Engineer: The target is a biogenesis of lysosome-related organelles complex 1 subunit from Anaeramoeba flamelloides.

Target sequence: MEQKIETLQESEKINKTNEQTKKKEIIEQKIEIKEKENEKKQEQEQEMENEEKNEKETQQLNEQIENLSSCFQDLFHIPLVGIENKLFEISNEQAELLKQLPKKQEARIRFNKMKELDQAFEKIPEYTQKIQKLKKEMNFITSKVNSLLSSTKKQAEKVSKK

Starting minibinder: MSEKEKRRKFAEQLLKQIEELPEQYPILKKLEKISELYIKIAKSLLKMSSGDSKEKLKELLEQAKEGKEIVEEFIERVEKQKDESEELYEIYSS

Computed backbone of the complex, before any changes:
Amino acid sequence: MEQKIETLQESEKINKTNEQTKKKEIIEQKIEIKEKENEKKQEQEQEMENEEKNEKETQQLNEQIENLSSCFQDLFHIPLVGIENKLFEISNEQAELLKQLPKKQEARIRFNKMKELDQAFEKIPEYTQKIQKLKKEMNFITSKVNSLLSSTKKQAEKVSKK
Amino acid sequence: MSEKEKRRKFAEQLLKQIEELPEQYPILKKLEKISELYIKIAKSLLKMSSGDSKEKLKELLEQAKEGKEIVEEFIERVEKQKDESEELYEIYSS
């Protein structure tokens, strides 16, 4: 009779332990699921921050490319217009002087060649307009170049500091 | 005014043109070097770029190549004008 009572008490003790173990397992699974959800949320937030950082760096690069293009235009426009004006003045001076010297067919033929050059020079404002039209788009590019240069410097500095 | 005096004044103006035109070469040579520098910069940055930046750098590269071609054209036009002024000077200075 005493051995049956001890066996029943051991069986109830084992069943309570199994129920507590199952409850612990369920709680641990819920905790694991929440931890995985938090990790996934943190990974998504990290990706979003990285994308914002990359977008800022791309905008900065494009601004630098635009500055480079604007500098290129400013460096070229004034000197080329100045040289064009000089060539045009010379052509007009020769044309006027040749009118005052009303011989020889050779001088008149050369005057007509210079007129053809003057017509070609009328295209230079068209080249200037093409360059100015691209200037707006290229101002955007200049900023991106400087941003890429800055990002490359920052990445190189981070690597060398480690 | 005599024809002889008109020819002398024309020859003087032609000589002035022949002397002034070479002053443009140092300016054009600097612009050519700037174009070459921009081509090198754009090519180097293209190796490190992607997406929209790469397309805009290709546009910068093409702009710099066009600028170099325009400068080369102007060098040729200055040389041609100098040669024409020299030919006229030979005709009217004798």
């Amino acid at each position: 009779m005493e051995q049956k009572i001890e066996t029943l008490q051991e069986s109830e003790k084992i069943n309570k332990t199994n129920e507590q173990t199952k409850k612990k397992e369920i709680i641990e699974q819920k905790i694991e699921i929440k931890e995985k959800e938090n990790e996934k949320k943190q990974e998504q937030e990290q990706e979003m921050e990285n994308e914002e950082k990359n977008e800022k760096e791309t905008q900065q690069l494009n601004e630098q490319i635009e500055n480079l293009s604007s500098c290129f235009q400013d460096l070229f426009h004034i000197p080329l217009v100045g040289i064009e004006n000089k060539l045009f003045e010379i052509s007009n001076e020769q044309a006027e002087l040749l009118k005052q010297l009303p011989k020889k067919q050779e001088a008149r033929i050369r005057f007509n060649k210079m007129k053809e050059l003057d017509q070609a020079f009328e295209k230079i404002p068209e080249y200037t307009q093409k360059i100015q039209k691209l200037k707006k788009e290229m101002n955007f590019i200049t900023s991106k170049v400087n941003s890429l240069l800055s990002s490359t410097k920052k990445q190189a500095e981070k690597v060398s500091k480690k | 005014m005599s024809e002889k005096e008109k020819r002398r004044k024309f020859a003087e103006q032609l000589l002035k043109q022949i002397e002034e035109l070479p002053e443009q070469y140092p300016i054009l040579k600097k612009l050519e070097k700037i174009s070459e520098l921009y081509i090198k910069i754009a090519k180097s940055l293209l190796k490190m770029s992607s997406g929209d930046s790469k397309e805009k750098l290709k546009e910068l590269l093409e702009q710099a190549k066009e600028g170099k071609e325009i400068v080369e054209e102007f060098i040729e036009r200055v040389e041609k004008q100098k040669d024409e002024s020299e030919e006229l000077y030979e005709i009217y200075s004798s």

Analyst: All structures and binding effects here are model predictions, so experiments could show something different.

Engineer: The first candidate makes K56R and L60I in the binder's second helix. What happens?

Analyst: Predicted binding is sharply reduced. R56 trades packing against target N62 for a salt bridge with target E66. I60 keeps target I65 and S69 but loses L68, and nearby packing on target F72 disappears. The salt bridge may not repay that lost hydrophobic contact.

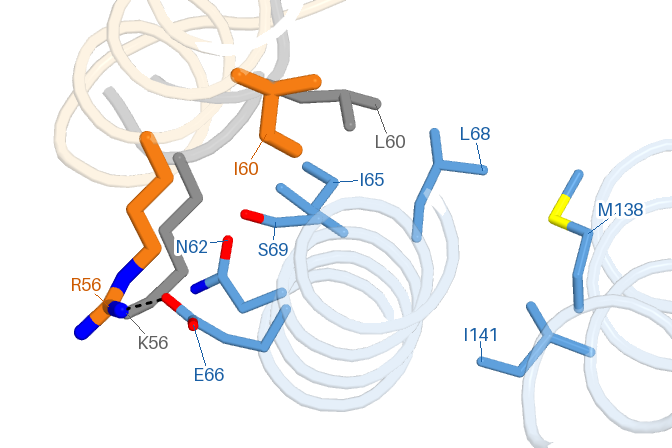
K56R and L60I near target N62, E66 and L68, with old side chains gray, new ones orange and target residues blue. Each close-up shows one of several predicted models, with close polar atoms joined by dashes; the text goes by what most predictions agree on, which may be fewer bonds.

Engineer: What about F10Y and Q13E, in the first helix?

Analyst: The modelled interaction gets weaker. F10 lies against target L97, L98 and L101, whereas Y10 touches L97 and Q100. E13 loses the contact glutamine makes with target L97. Both edits add polarity beside a leucine patch, and either could be responsible.

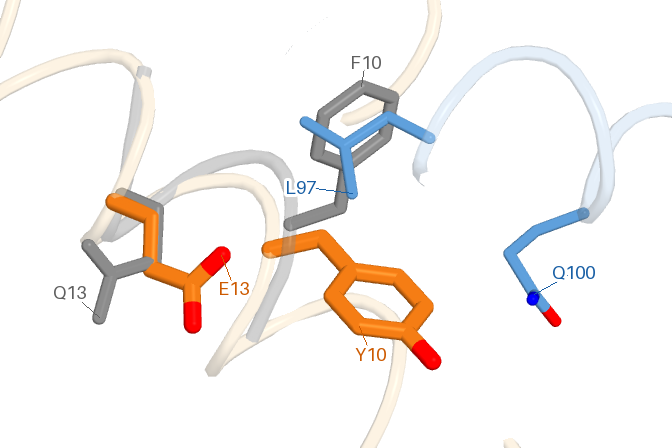
F10Y and Q13E beside target L97 and Q100, with the old binder overlaid on the new pose.

Engineer: And E59I with L88W, in the second helix?

Analyst: Predicted binding is essentially unchanged, so the starting design remains the reference. Position 59 has little target contact either way. W88 leaves target Q94 for L98 and K104, but binder Y92 loses L98, suggesting that contacts are merely redistributed.

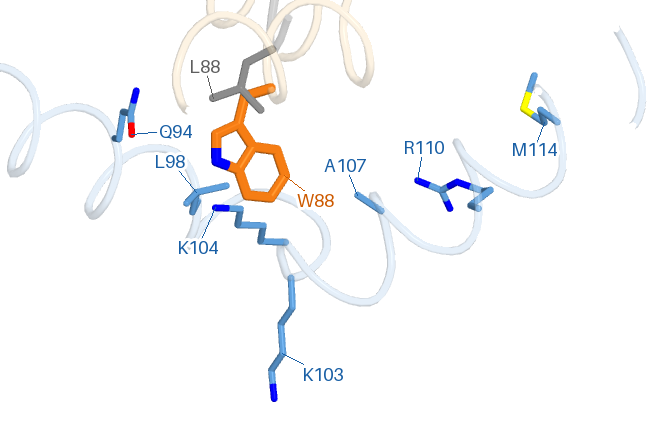
L88W among target Q94, L98 and K104.

Engineer: How do Y38M, Q81W and Y92L fare, across both helices?

Analyst: The modelled interaction gets much weaker, and no reliable pose emerges. In the reference, Y38 packs against target L68 and F72 and hydrogen-bonds to their backbone. Q81 meets target L87 and I90, and Y92 covers target L98 and L101. Removing aromatic rings while adding bulk at 81 could disturb all these sites.

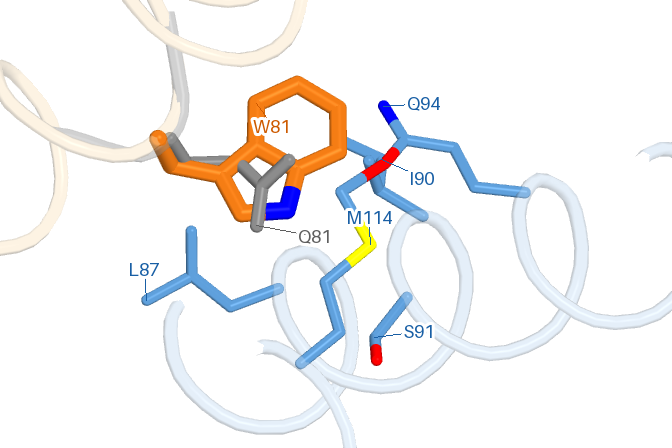
Q81W near target L87, I90 and Q94, overlaid on the earlier pose.

Engineer: Suppose the candidate has Y38L, plus S53M in the connecting loop?

Analyst: That reduces predicted binding. L38 still touches target L68 and F72, but has no hydroxyl to bond with their backbone. M53 gives up serine's contact with target L61 and hydrogen bond to N62. The missing polar interactions plausibly matter.

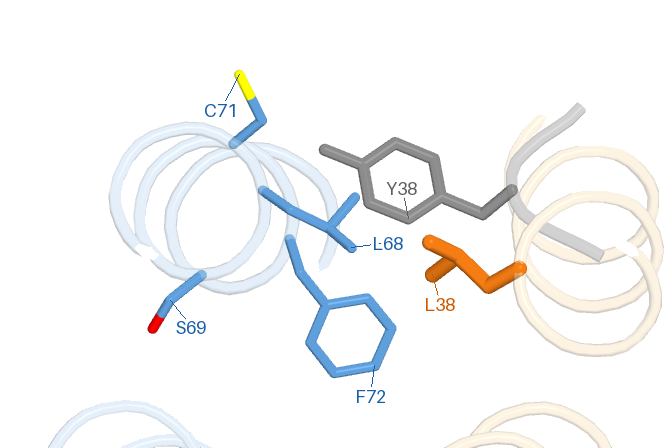
Y38L beside target L68 and F72.

Engineer: What comes of F10R in the first helix, S49Y in the loop and E84F in the second helix?

Analyst: Predicted binding is improved, and this becomes the reference. R10 keeps target L97 and hydrogen-bonds to Q100. Positions 49 and 84 previously have no lasting contact; now Y49 meets target L61, and F84 lies against target Q94, K113, M114 and L117. The rings probably cover unused surface, though no edit can be credited alone.

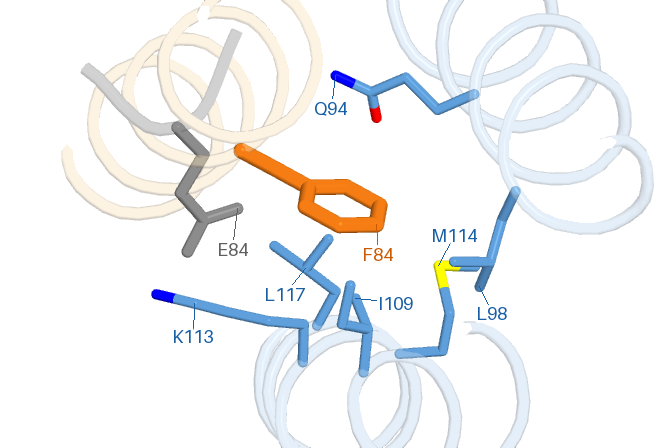
E84F among target Q94, K113, M114 and L117.

Engineer: What does K80R do by itself, in the second helix?

Analyst: It leaves predicted binding about the same. Arginine keeps lysine's contact with target L117, adds M114 and forms a salt bridge with D118. Those additions bring no clear benefit, and the edit is dropped.

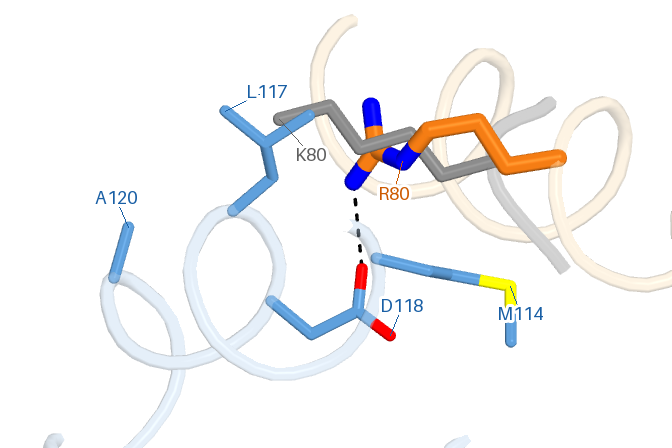
K80R near target M114, L117 and D118.

Engineer: How about Q24A in the first helix with Y92F near the binder's end?

Analyst: The modelled interaction weakens. A24 rests against target I83, which glutamine only grazes. F92 retains target L97 and L101 but loses the hydrogen bond to L97's backbone. The binder also shifts, breaking the bonds from its R10 to target Q100 and its Q17 to target E93, which may explain the decline.

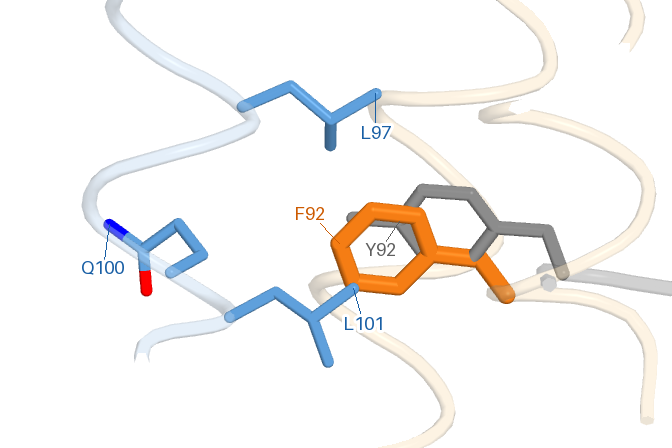
Y92F beside target L97, Q100 and L101.

Engineer: Next are I34K and S35N in the first helix, with Q81Y.

Analyst: Predicted binding is greatly reduced. I34 packs against target L75 and F76, while K34 makes no stable contact; a charge probably suits that oily surface poorly. N35 picks up target L75. Y81 touches target L87 and S91 but loses glutamine's side-chain hydrogen bonds to Q94 and the L87 backbone.

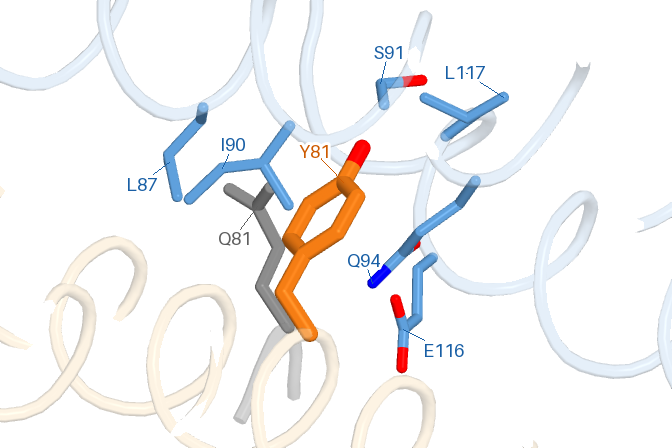
Q81Y near target L87, S91 and Q94.

Engineer: What about K56F, R77E and K80Q, all in the second helix?

Analyst: The modelled interaction is far weaker, with no dependable placement of the binder. In the reference, K56 contacts target M138, R77 contacts target L87, L117 and F121, and K80 also meets L117. Each edit removes a positive charge, and E77 might be repelled by target D118, but that is conjecture without a pose.

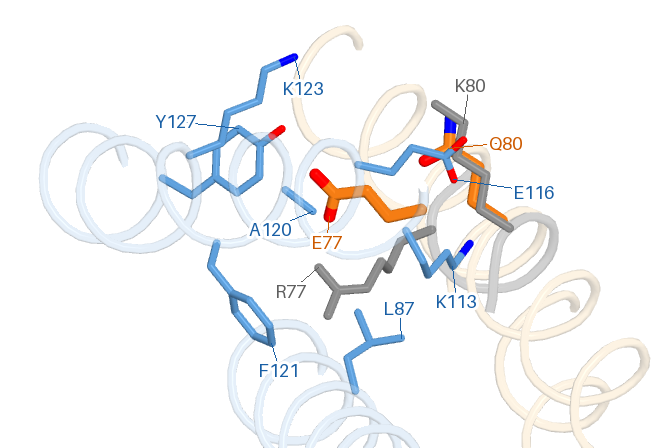
R77E and K80Q with target L87, K113, E116 and F121.

Engineer: And R10Y alone?

Analyst: Predicted binding holds steady, and R10 stays. Tyrosine packs against target L97 and Q100 as arginine does, without the hydrogen bond, so that bond seems dispensable. This also casts suspicion on Q13E in the earlier pair, although the background differs.

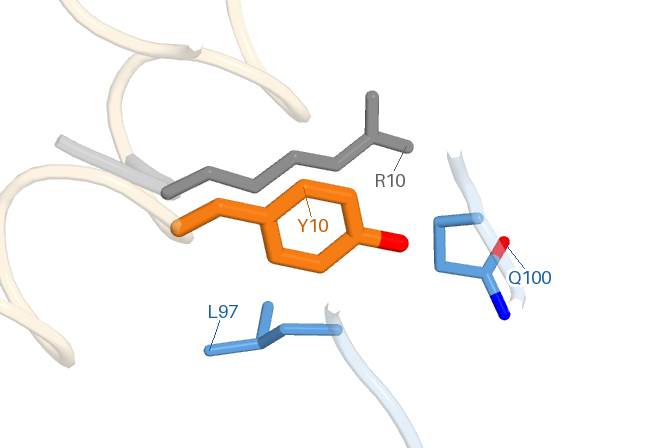
R10Y beside target L97 and Q100.

Engineer: How does a candidate with L21Y in the first helix, and V71L and E87I in the second, compare?

Analyst: It has much lower predicted binding, and its pose is uncertain. The reference fits L21 against target I90 and V71 against target F76, while binder E87 forms a salt bridge with target K113. Larger side chains may crowd those hydrophobic contacts, and isoleucine cannot keep the charge pair.

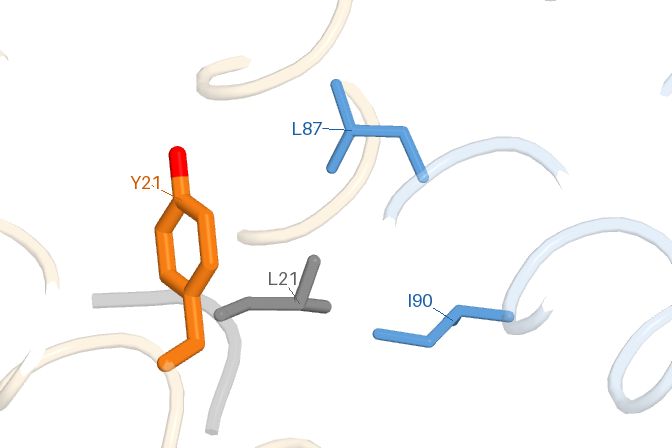
L21Y near target L87 and I90, overlaid on the earlier pose.

Engineer: What if Y92F is paired with Q63L, in the second helix?

Analyst: The modelled interaction gets stronger, making this the new reference. Position 63 exchanges a hydrogen bond to target S69 for packing against target Y127, K130 and I131, and its backbone bonds to Y127. F92 again keeps target L97 and L101 without the hydrogen bond. Leucine's new packing is the likelier cause, though neither edit appears alone.

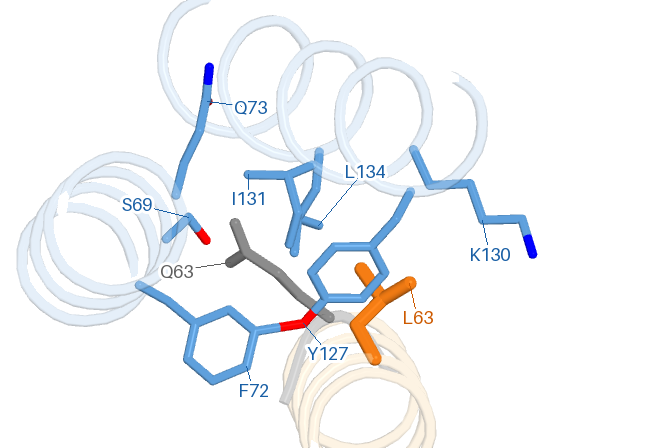
Q63L among target S69, Y127, K130 and I131.

Engineer: And G67M, one helical turn along?

Analyst: Predicted binding improves, and the reference takes on M67. Glycine scarcely reaches target F72, F76 and Y127; methionine packs against all of them and L68. Its flexible, nonpolar side chain appears to fill a gap between target helices. Some neighbouring contacts rearrange, with binder Y49 moving from target L61 to E57.

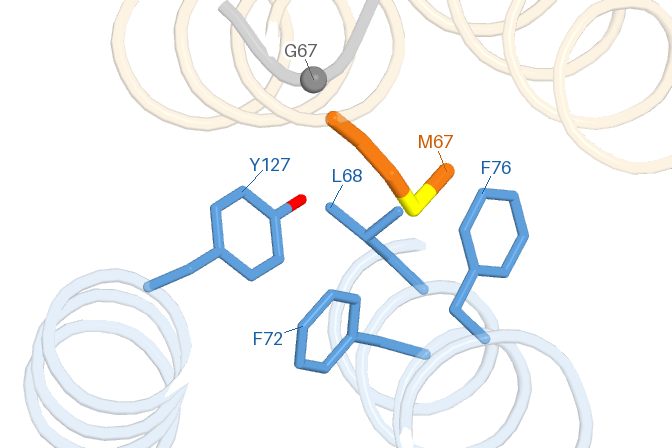
G67M among target L68, F72, F76 and Y127.

Engineer: What follows from L63Y with R77Q?

Analyst: A large drop in predicted binding. Y63 leaves target Y127, K130 and I131, lying instead against L134, E137 and I141. Q77 loses arginine's salt bridge with target D118 and its packing on L87, M114, L117 and F121, touching A120 and I124 instead. The pose shifts, and binder Q17 loses its hydrogen bonds to target E93 and Q94. Either the larger ring or the lost arginine could drive this.

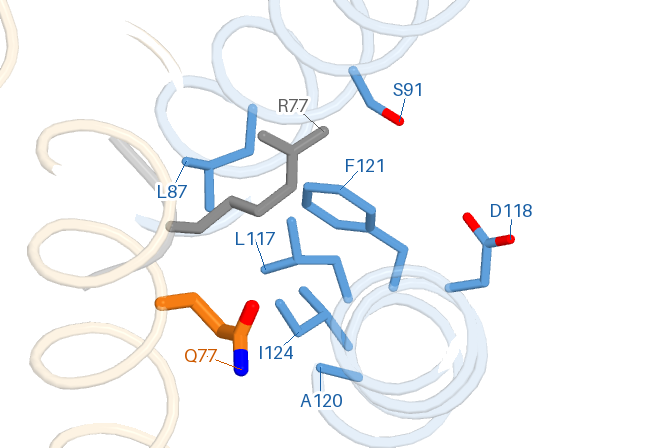
R77Q near target L87, D118, A120 and I124.

Engineer: How about D52K in the loop with Q81D?

Analyst: The modelled interaction gets much weaker, leaving no trustworthy pose. In the reference, D52 bonds through its backbone to target N54. Q81 packs among target L87, I90 and M114 and hydrogen-bonds to Q94. A short, charged aspartate probably fits that nonpolar setting badly, but the loop's charge reversal could contribute too.

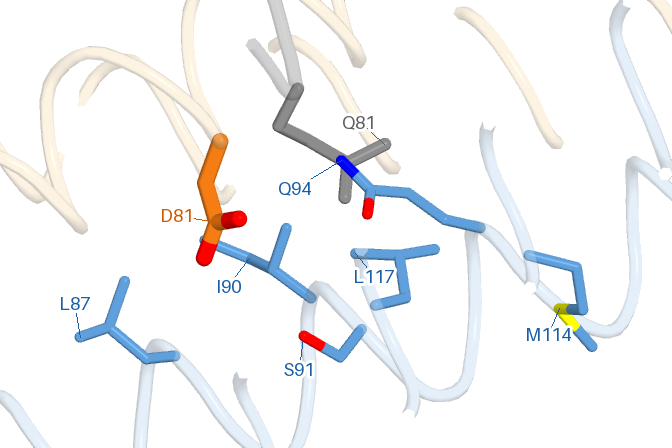
Q81D among target L87, I90, Q94 and M114.

Engineer: And L45Q in the first helix with S53M?

Analyst: There is no appreciable change in predicted binding, so neither edit is kept. Q45 touches target Q64 just as leucine does. M53 packs against target T58, M138 and I141, where serine makes little contact, but binder S50 loses hydrogen bonds to target K53 and E57. Gains and losses may cancel.

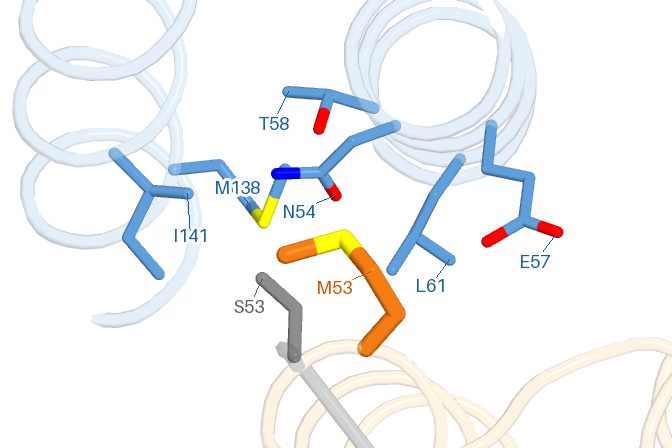
S53M near target T58, M138 and I141.

Engineer: Which design comes out best overall?

Analyst: The one carrying F10R, S49Y, Q63L, G67M, E84F and Y92F. Its predicted binding is greatly improved over the start, and its interface is modelled with confidence.

Final sequence: MSEKEKRRKRAEQLLKQIEELPEQYPILKKLEKISELYIKIAKSLLKMYSGDSKEKLKELLELAKEMKEIVEEFIERVEKQKDFSEELYEIFSS

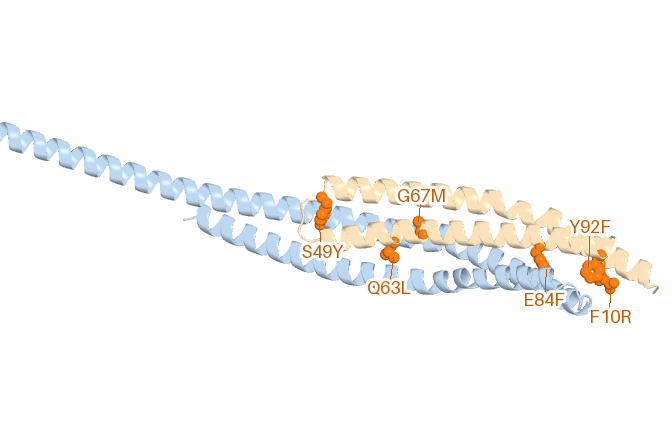
The whole final complex, with the target pale blue, the binder pale orange and side chains that differ from the start as orange spheres.

Engineer: What does this target want from a binder?

Analyst: The predictions favor extended nonpolar packing along its helices. The clearest case is methionine at binder position 67, against target L68, F72, F76 and Y127. Leucine at 63, by target Y127 and I131, and phenylalanine at 84, finally by target L98 and F111, also look useful, though each arrives with other edits. Binder L21, L31, I34, L60, V71 and F74 supply further hydrophobic contact, while an aromatic ring at 92 covers target L97 and L101.

They also favor keeping polar groups that have partners: binder Y38 against the target backbone, Q17 and Q81 at target Q94, and R77 at target D118. Position 10 accepts arginine or tyrosine.

The edits to avoid, judging from combined changes, are charges at 34 or 81, extra bulk at 21, 71 or 81, tyrosine at 63 and loss of arginine at 77. An added salt bridge, as with K80R, need not improve predicted binding.